Designing a Minibinder Against an Lrp/AsnC Family Regulator

A surface that mixes greasy side chains with charged ones poses a double problem: a binder must cover the nonpolar parts closely while finding partners for the polar groups it shields from water. The site considered here, on an Lrp/AsnC family transcriptional regulator from Candidatus Thermoplasmatota, is such a surface. Every structure and every effect on binding below is computed, not measured.

The target sequence, possibly one domain of the protein, is: MAKTSKKQIEVDGKKVIDQLQKNCMENLDLFAKKCGFSRQKVWRIIKNLEHDKIVWGYTAIVDPDALKKKHYLLLMKRNTQKINKKIVDILLSREFEEVTSKLGITIETSSYVHGEYDWIASFLAPDIVYAKKFSELVKTMYPETFQKIDLVETLFDIKRQNVFNPDMNKLKEYL

The starting binder, a 64-residue miniprotein, is: GPFFPYYSILYLDPDKFDEEDLDFFDKYLANEDAVDELLSNFDGEDLEAARRMIRRIRRRIRRR

This is the structural model for those sequences.
């Protein structure tokens, strides 16, 4: 059994998480120095975080303009009807994402939420025509599920997934 | 880009493992699926280096 107490394990894990969120591409030696741990300790903590599904993954945050895409939100309000098993099965599958990817659409977030809306997705699409196709696809694949679907076009991304836009001065063009 | 850094096991030092490191790697390397997944990130010379490191770690565990 580990000699470190459960509370200290949680504290050590928090330090590694904080540093991962700052720079997950840093070399192991420098990363470990910043955490105050040995390289070996950092390595095993990260593996435990991944195994325990605390760390979900790693990705790059890319300028949509470089991909010739724009950033949209879809805000969805479900109706009062119970969602049947077939719709639940589609939601749990990756069938929807497989279909949307063929349209050049990348879903960046998808959350079941509580509030004025019940579902919020953010996605990249080539233009507003394709963004509208995404909205129509939701209606087709999830029939009679949503009473309201609002499409929002992002004018400027200040921060995405905790990464600042590197060209922040361009915000002035939209204010 | 590669996981942080994607050859990180290659830079470990088994001679400096403490008891918690040894306990961890004893369990981790006993899991054949975990080892297979780890090795799937390497090919060619890097795969051979990863296998050598695993052998070093196993040897260090035997000598604790």
């Amino acid at each position: 059994m580990a000699k470190t107490s459960k509370k200290q394990i949680e504290v050590d894990g928090k330090k590694v998480i904080d540093q991962l969120q700052k720079n997950c591409m840093e070399n192991l030696d420098l990363f470990a120095k910043k955490c105050g741990f040995s390289r070996q300790k950092v390595w095993r903590i990260i593996k435990n975080l991944e195994h325990d599904k605390i760390v979900w993954g790693y990705t790059a945050i890319v300028d949509p303009d470089a991909l010739k895409k724009k950033h949209y939100l879809l805000l969805m309000k479900r109706n009062t009807q119970k969602i049947n098993k077939k719709i639940v099965d589609i939601l749990l599958s990756r069938e929807f994402e497989e279909v949307t990817s063929k349209l050049g659409i990348t879903i960046e977030t998808s959350s079941y939420v509580h509030g004025e809306y019940d579902w919020i997705a953010s996605f990249l699409a080539p233009d507003i025509v394709y963004a509208k196709k995404f909205s129509e696809l939701v209606k087709t694949m999830y029939p009679e599920t949503f009473q309201k679907i609002d499409l929002v076009e992002t004018l400027f991304d200040i921060k995405r997934q905790n990464v600042f836009n590197p060209d922040m001065n361009k915000l002035k063009e939209y204010l | 880009g590669p996981f942080f850094p994607y050859y990180s096991i290659l830079y470990l030092d088994p001679d400096k493992f403490d008891e918690e490191d040894l306990d961890f790697f004893d369990k981790y390397l006993a899991n054949e699926d975990a080892v297979d997944e780890l090795l799937s990130n390497f090919d060619g010379e890097d795969l051979e280096a990863a296998r050598r490191m695993i052998r070093r770690i196993r040897r260090r565990i035997r000598r604790r």

Target residues are always identified as such, and all others belong to the binder. At the start, I9, L12, F24, F25, Y28 and L38 gather around target W43, while E20 and D21 form salt bridges with target R44. Each mutant is made from, and compared with, the best design so far, called the working design.

1. Predicted affinity after L12F is essentially unchanged. The loop phenylalanine rests against target R39, Q40 and W43, just as the leucine does. D21 gains a hydrogen bond to target Q40 while the D13 backbone loses one, so the larger side chain seems to trade contacts without improving them. The starting binder remains the working design.

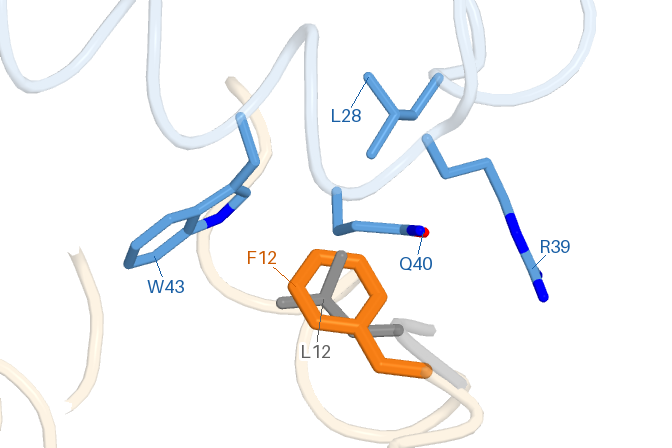
L12F beside target L28, R39, Q40 and W43, with the old side chain gray, the new one orange and target residues blue. Dashes in these pictures mark polar contacts in a single prediction; some don't hold up in repeat predictions, and the text doesn't count them.

2. Relative to the working design, P2A makes the predicted interaction neither stronger nor weaker. Proline and alanine both only graze target M25, and a new contact between F3 and that methionine brings no evident benefit. The replacement is not kept.

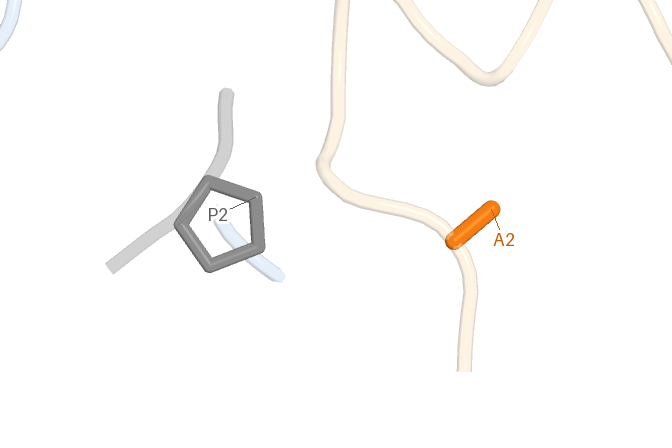
P2A, with the old binder laid onto the new pose and no target residue close enough to draw.

3. Carrying S8G + D13E, the binder is expected to attach more firmly. Position 8, in the first helix, only brushes target L28 and W43 as either residue. E13 keeps the backbone hydrogen bond to target Q40, and its longer side chain now lies along target R39 and forms a salt bridge with it. F3 also settles against target C24 and M25, and the P5 backbone bonds to target K47. The charge pair is a plausible contributor, though neither replacement is tested alone. Both enter the working design.

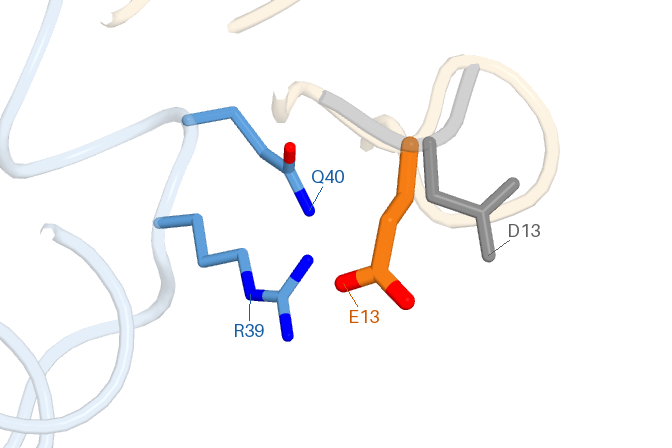
D13E with target R39 and Q40.

4. Here E13D + F24Y lowers predicted binding. Aspartate still forms the salt bridge with target R39 but no longer lies along its side chain. In the second helix, Y24 retains target W43 and R44 but gives up the contacts that phenylalanine makes with target K47 and N48. Either loss of close contact could matter, and the mutant is set aside.

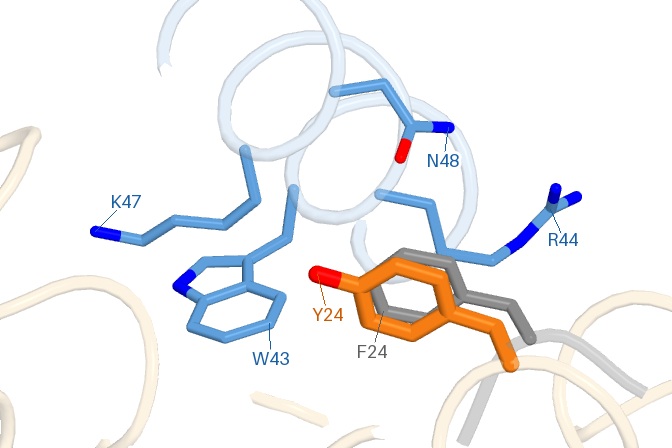
F24Y with target W43, R44, K47 and N48.

5. In the model, F4V + P5S renders the binder much stickier toward the target. Valine touches the same nonpolar cluster as phenylalanine, target C24, L28, F31 and I46, and its backbone now hydrogen-bonds to target C24 and W43. Serine supplies a hydroxyl that proline lacks, bonding to target K47 and E50, while its backbone engages target W43 and K47. Y11 also gains a hydrogen bond to target N27. Together, the replacements probably let the start of the first helix seat more closely, and both are carried forward.

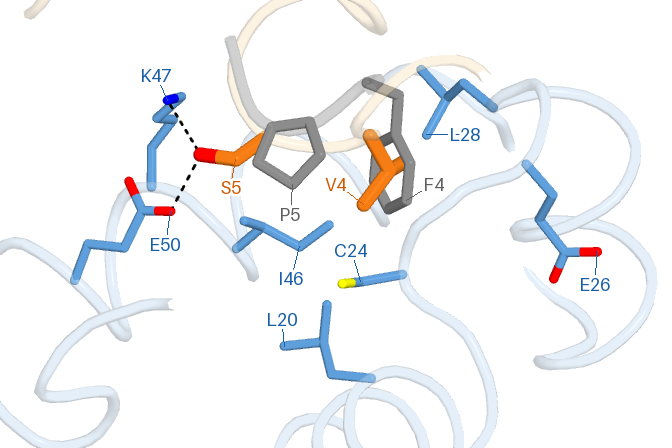
F4V + P5S among target L20, C24, E26, L28, I46, K47 and E50.

6. Predicted affinity after F3W + V4W is sharply reduced. F3 touches target C24, M25 and Y58, but W3 retains only the methionine. W4 still reaches the nonpolar cluster, yet the backbone bonds that valine makes to target C24 and W43 give way to a different bond to the target C24 backbone. S5 also loses a bond to target K47. The indole rings appear too bulky together for this snug region, and neither is kept.

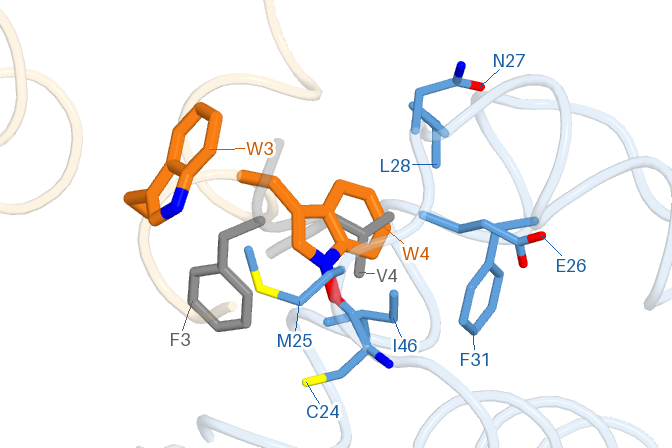
F3W + V4W beside target C24, M25, E26, N27, L28, F31 and I46.

7. Compared with the working design, S5N + I9L makes the modelled interaction weaker. Asparagine keeps hydrogen bonds to target W43 and E50, but merely rests against target K47 and leaves target Y58. Leucine touches target W43 as isoleucine does. The visible losses suggest that the amide fits less well than a small hydroxyl, although I9L may share the cost. The working design stands.

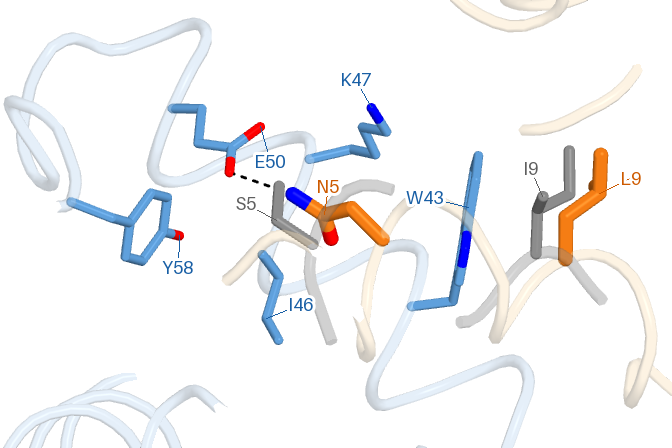
S5N + I9L with target W43, I46, K47, E50 and Y58.

8. With P2W + S5E, the binder is predicted to attach far less firmly. P2 now lies against target E26 and N27, with a backbone bond to the former, whereas tryptophan finds no lasting contact. E5 forms a salt bridge with target K47 but also brings its negative charge close to target E50, and V4 loses its hold on target C24. Adjacent opposite charges probably suit a neutral hydroxyl better than a carboxylate. The pair is dropped.

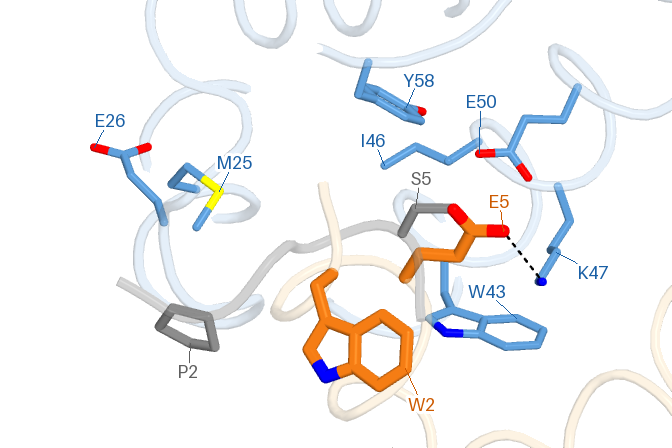
P2W + S5E near target M25, E26, W43, I46, K47, E50 and Y58.

9. Here G1S lowers computed binding. Either residue only skims target M25, but P2 loses contact with target E26, and F3 with target C24 and Y58. The effect seems indirect, perhaps because glycine's flexibility helps its neighbours settle. Glycine stays.

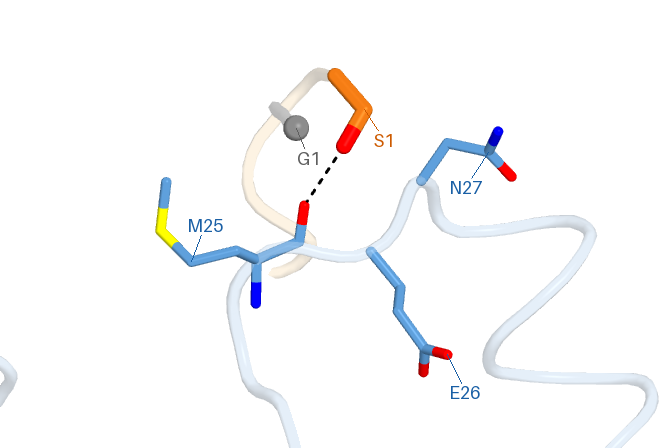
G1S near target M25, E26 and N27.

10. As modelled, Y11H + L12H renders the binder far less sticky. Y11, in the first helix, spans target N27, L28 and D29 and hydrogen-bonds to the asparagine. The shorter histidine keeps only target L28 and the backbone bond to target R39. H12 touches target Q40 and W43 as leucine does, but is more polar, and E13 loses its backbone bond to target Q40. Lost reach and added polarity may both count. Neither replacement is retained.

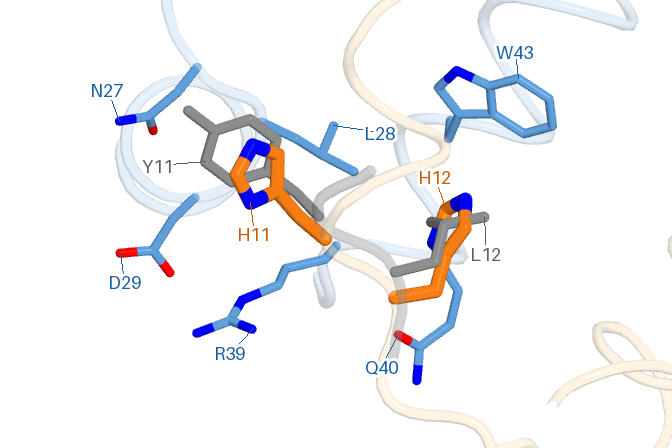
Y11H + L12H with target N27, L28, D29, R39, Q40 and W43.

11. Expected affinity after Y11F + D21N is reduced. Without the hydroxyl, F11 loses target N27 and D29, as histidine does. N21 turns the salt bridge with target R44 into a hydrogen bond from a neutral amide. Each replacement removes or softens a polar interaction, so the cost cannot be assigned to one. The working design is unchanged.

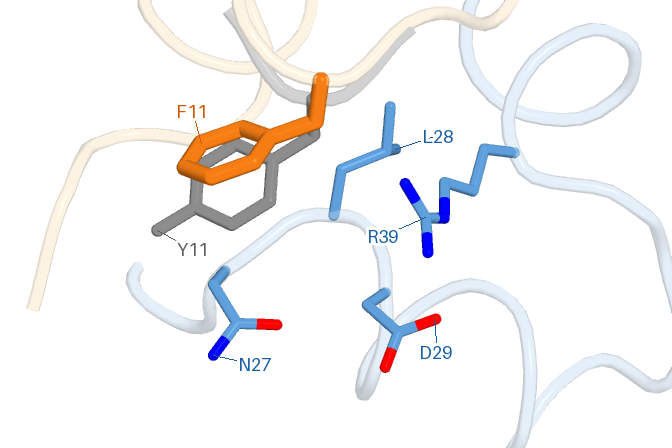
Y11F with target N27, L28, D29 and R39.

12. Relative to the working design, I9F + K16H makes the predicted interaction weaker. F9 meets target W43 as isoleucine does, and loop residue 16 goes from grazing target Q40 to bonding with it through the backbone. However, V4 loses its backbone bond and its contact with target C24. The larger ring may nudge the first helix out of place, and the mutant is discarded.

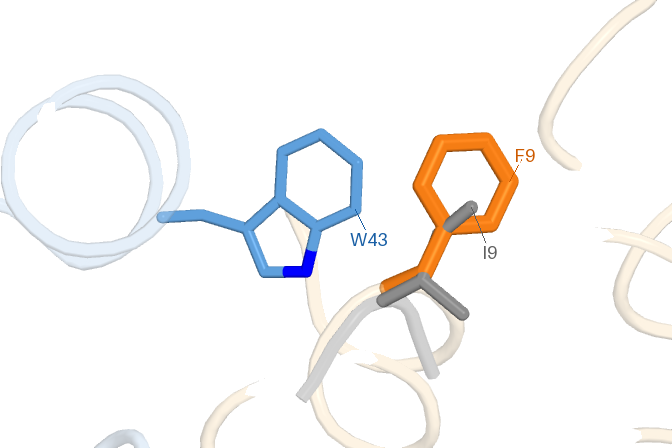
I9F against target W43.

13. Carrying F24L + F25K, the binder is expected to attach far less firmly. In the working design both rings lie against target W43, and F24 also meets target R44 and K47. The mutant cannot be placed reliably, so its contacts are unknown. Exchanging the rings for a smaller side chain and a charged one plausibly disrupts the cover over the tryptophan. Both phenylalanines stay.

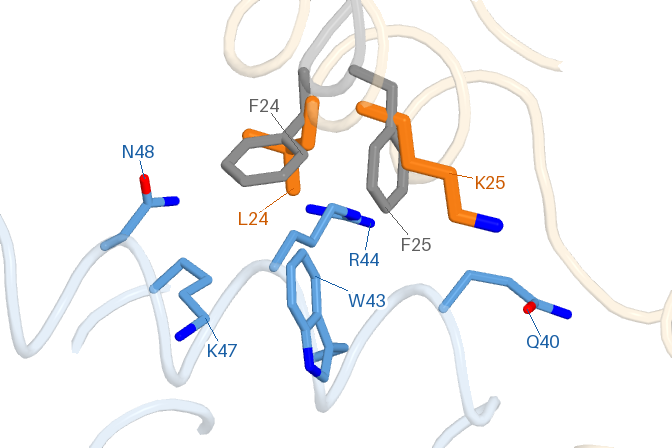
F24L + F25K, laid onto the earlier design's pose, with target Q40, W43, R44, K47 and N48.

14. Here Y11P + Y28H greatly lowers predicted binding. Proline, like the other replacements at position 11, loses target N27 and D29, and it may also distort the helix. H28 keeps target W43 but not target K47, while F3 slips away from target C24 and Y58. The tyrosines are retained.

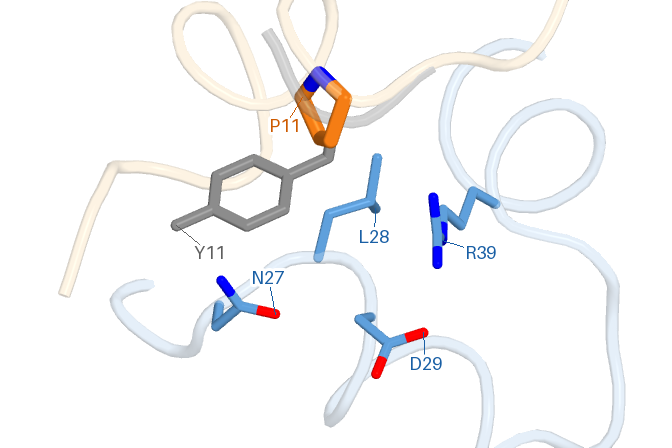
Y11P with target N27, L28, D29 and R39.

15. In the prediction, P2N renders the binder stickier toward the target. Asparagine preserves the backbone bond to target E26 but gives up proline's close contact with target E26 and N27, and S5 leaves target Y58. No new contact explains the gain. This mutant becomes the working design.

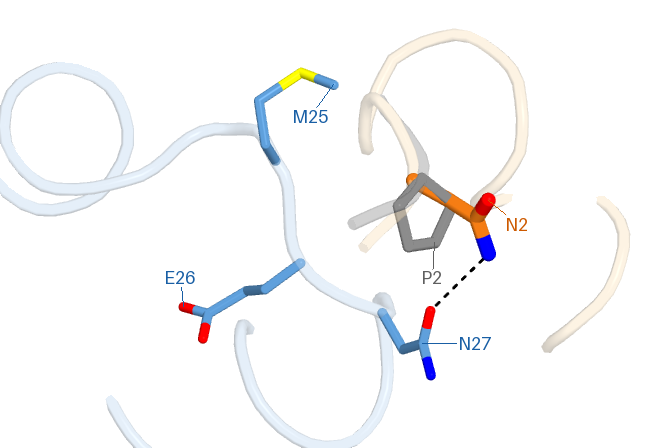
P2N near target M25, E26 and N27.

16. Computed affinity after F17Y + E20M is reduced. Y17 rests against target Q40 as phenylalanine does, but uncharged M20 only brushes target T4 and R44, giving up the salt bridge to the arginine. Y11 also loses target N27 and D29. The missing charge pair is a likely contributor, though it is not isolated. The mutant is set aside.

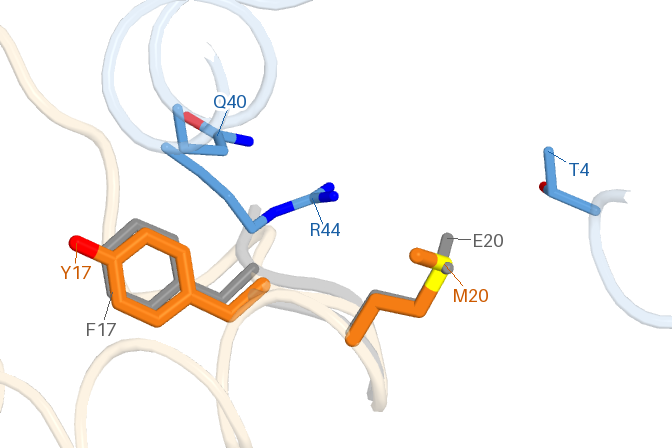
F17Y + E20M with target T4, Q40 and R44.

17. Against the working design, F24L + L38D makes the modelled interaction much weaker. F24 spans target W43, R44, K47 and N48, and L38 reaches target W43 from the third helix. Again no trustworthy pose emerges for the mutant. Both mutants containing F24L fare this way, but each also introduces a charge at a position beside the tryptophan, so the two causes cannot be separated. Neither replacement is kept.

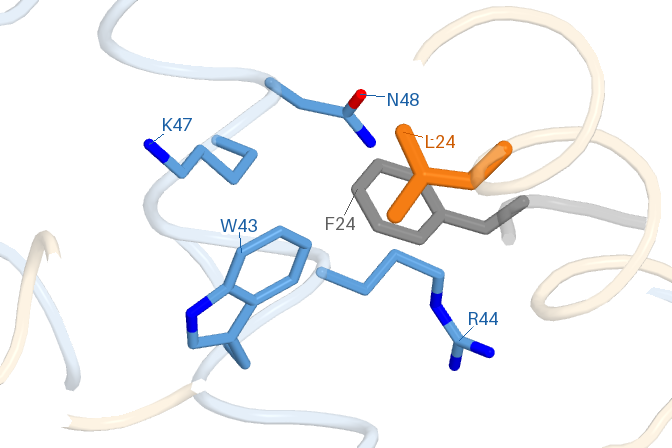
F24L with target W43, R44, K47 and N48.

18. With G1L + S5A, the binder is predicted to attach much less firmly. G1 makes no persistent contact, and leucine only skims target E26 and N27. Alanine keeps the backbone bond to target K47 and touches target Y58, but has no hydroxyl for target K47 and E50. The backbone bonds from positions 4 and 5 to target W43 also disappear. Small size alone seems insufficient at position 5, although G1L may contribute. The working design stands.

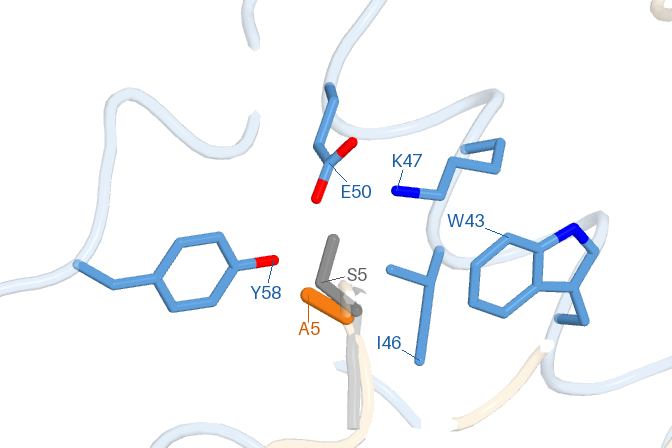
S5A with target W43, I46, K47, E50 and Y58.

19. Here F3P + V4E sharply lowers expected binding. Both new residues merely graze target M25, abandoning target Y58 and the nonpolar cluster. Hydrogen bonds from N2 to target E26, S5 to target E50 and Y11 to target N27 vanish too. A carboxylate is costly to bury among nonpolar side chains, which, with the loss of the ring, probably releases this end of the binder. The pair is not kept.

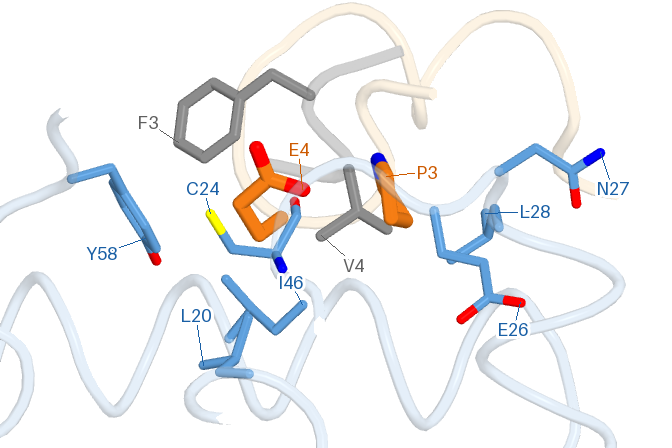
F3P + V4E near target L20, C24, E26, N27, L28, I46 and Y58.

The best design overall is that of mutant 15, which carries P2N + F4V + P5S + S8G + D13E. It has a confidently modelled interface and is predicted to bind far better than the start.

Its sequence is: GNFVSYYGILYLEPDKFDEEDLDFFDKYLANEDAVDELLSNFDGEDLEAARRMIRRIRRRIRRR

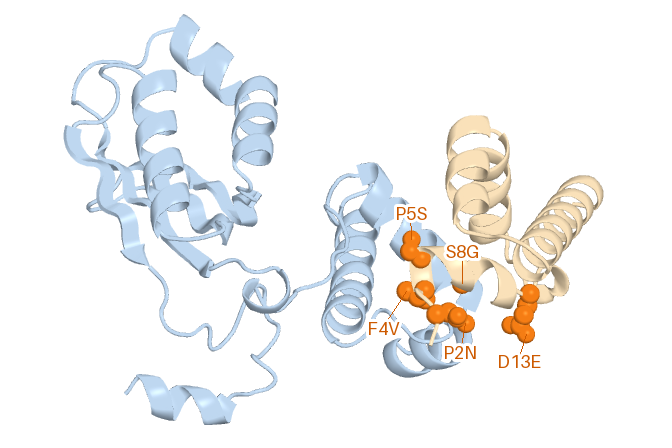
The final complex, with the target pale blue, the binder pale orange and the side chains that differ from the start as orange spheres.

The predictions favor a closely seated amino-terminal segment: glycine at 1, asparagine at 2, phenylalanine at 3, a compact nonpolar valine at 4 against target C24, L28, F31 and I46, and a small neutral hydroxyl at 5 between target K47 and E50. They favor tyrosine at 11 to reach target N27, and nonpolar or aromatic cover for target W43 from I9, L12, F24, F25, Y28 and L38. Acidic side chains suit the arginines, with E13 facing target R39, and E20 and D21 facing target R44. Most of these preferences are inferred from paired replacements. On that evidence, the predictions disfavor tryptophan at positions 2 to 4, negative charge at 4 or 5, loss of the hydroxyl at 5 or 11, and smaller or charged side chains in the cover around target W43.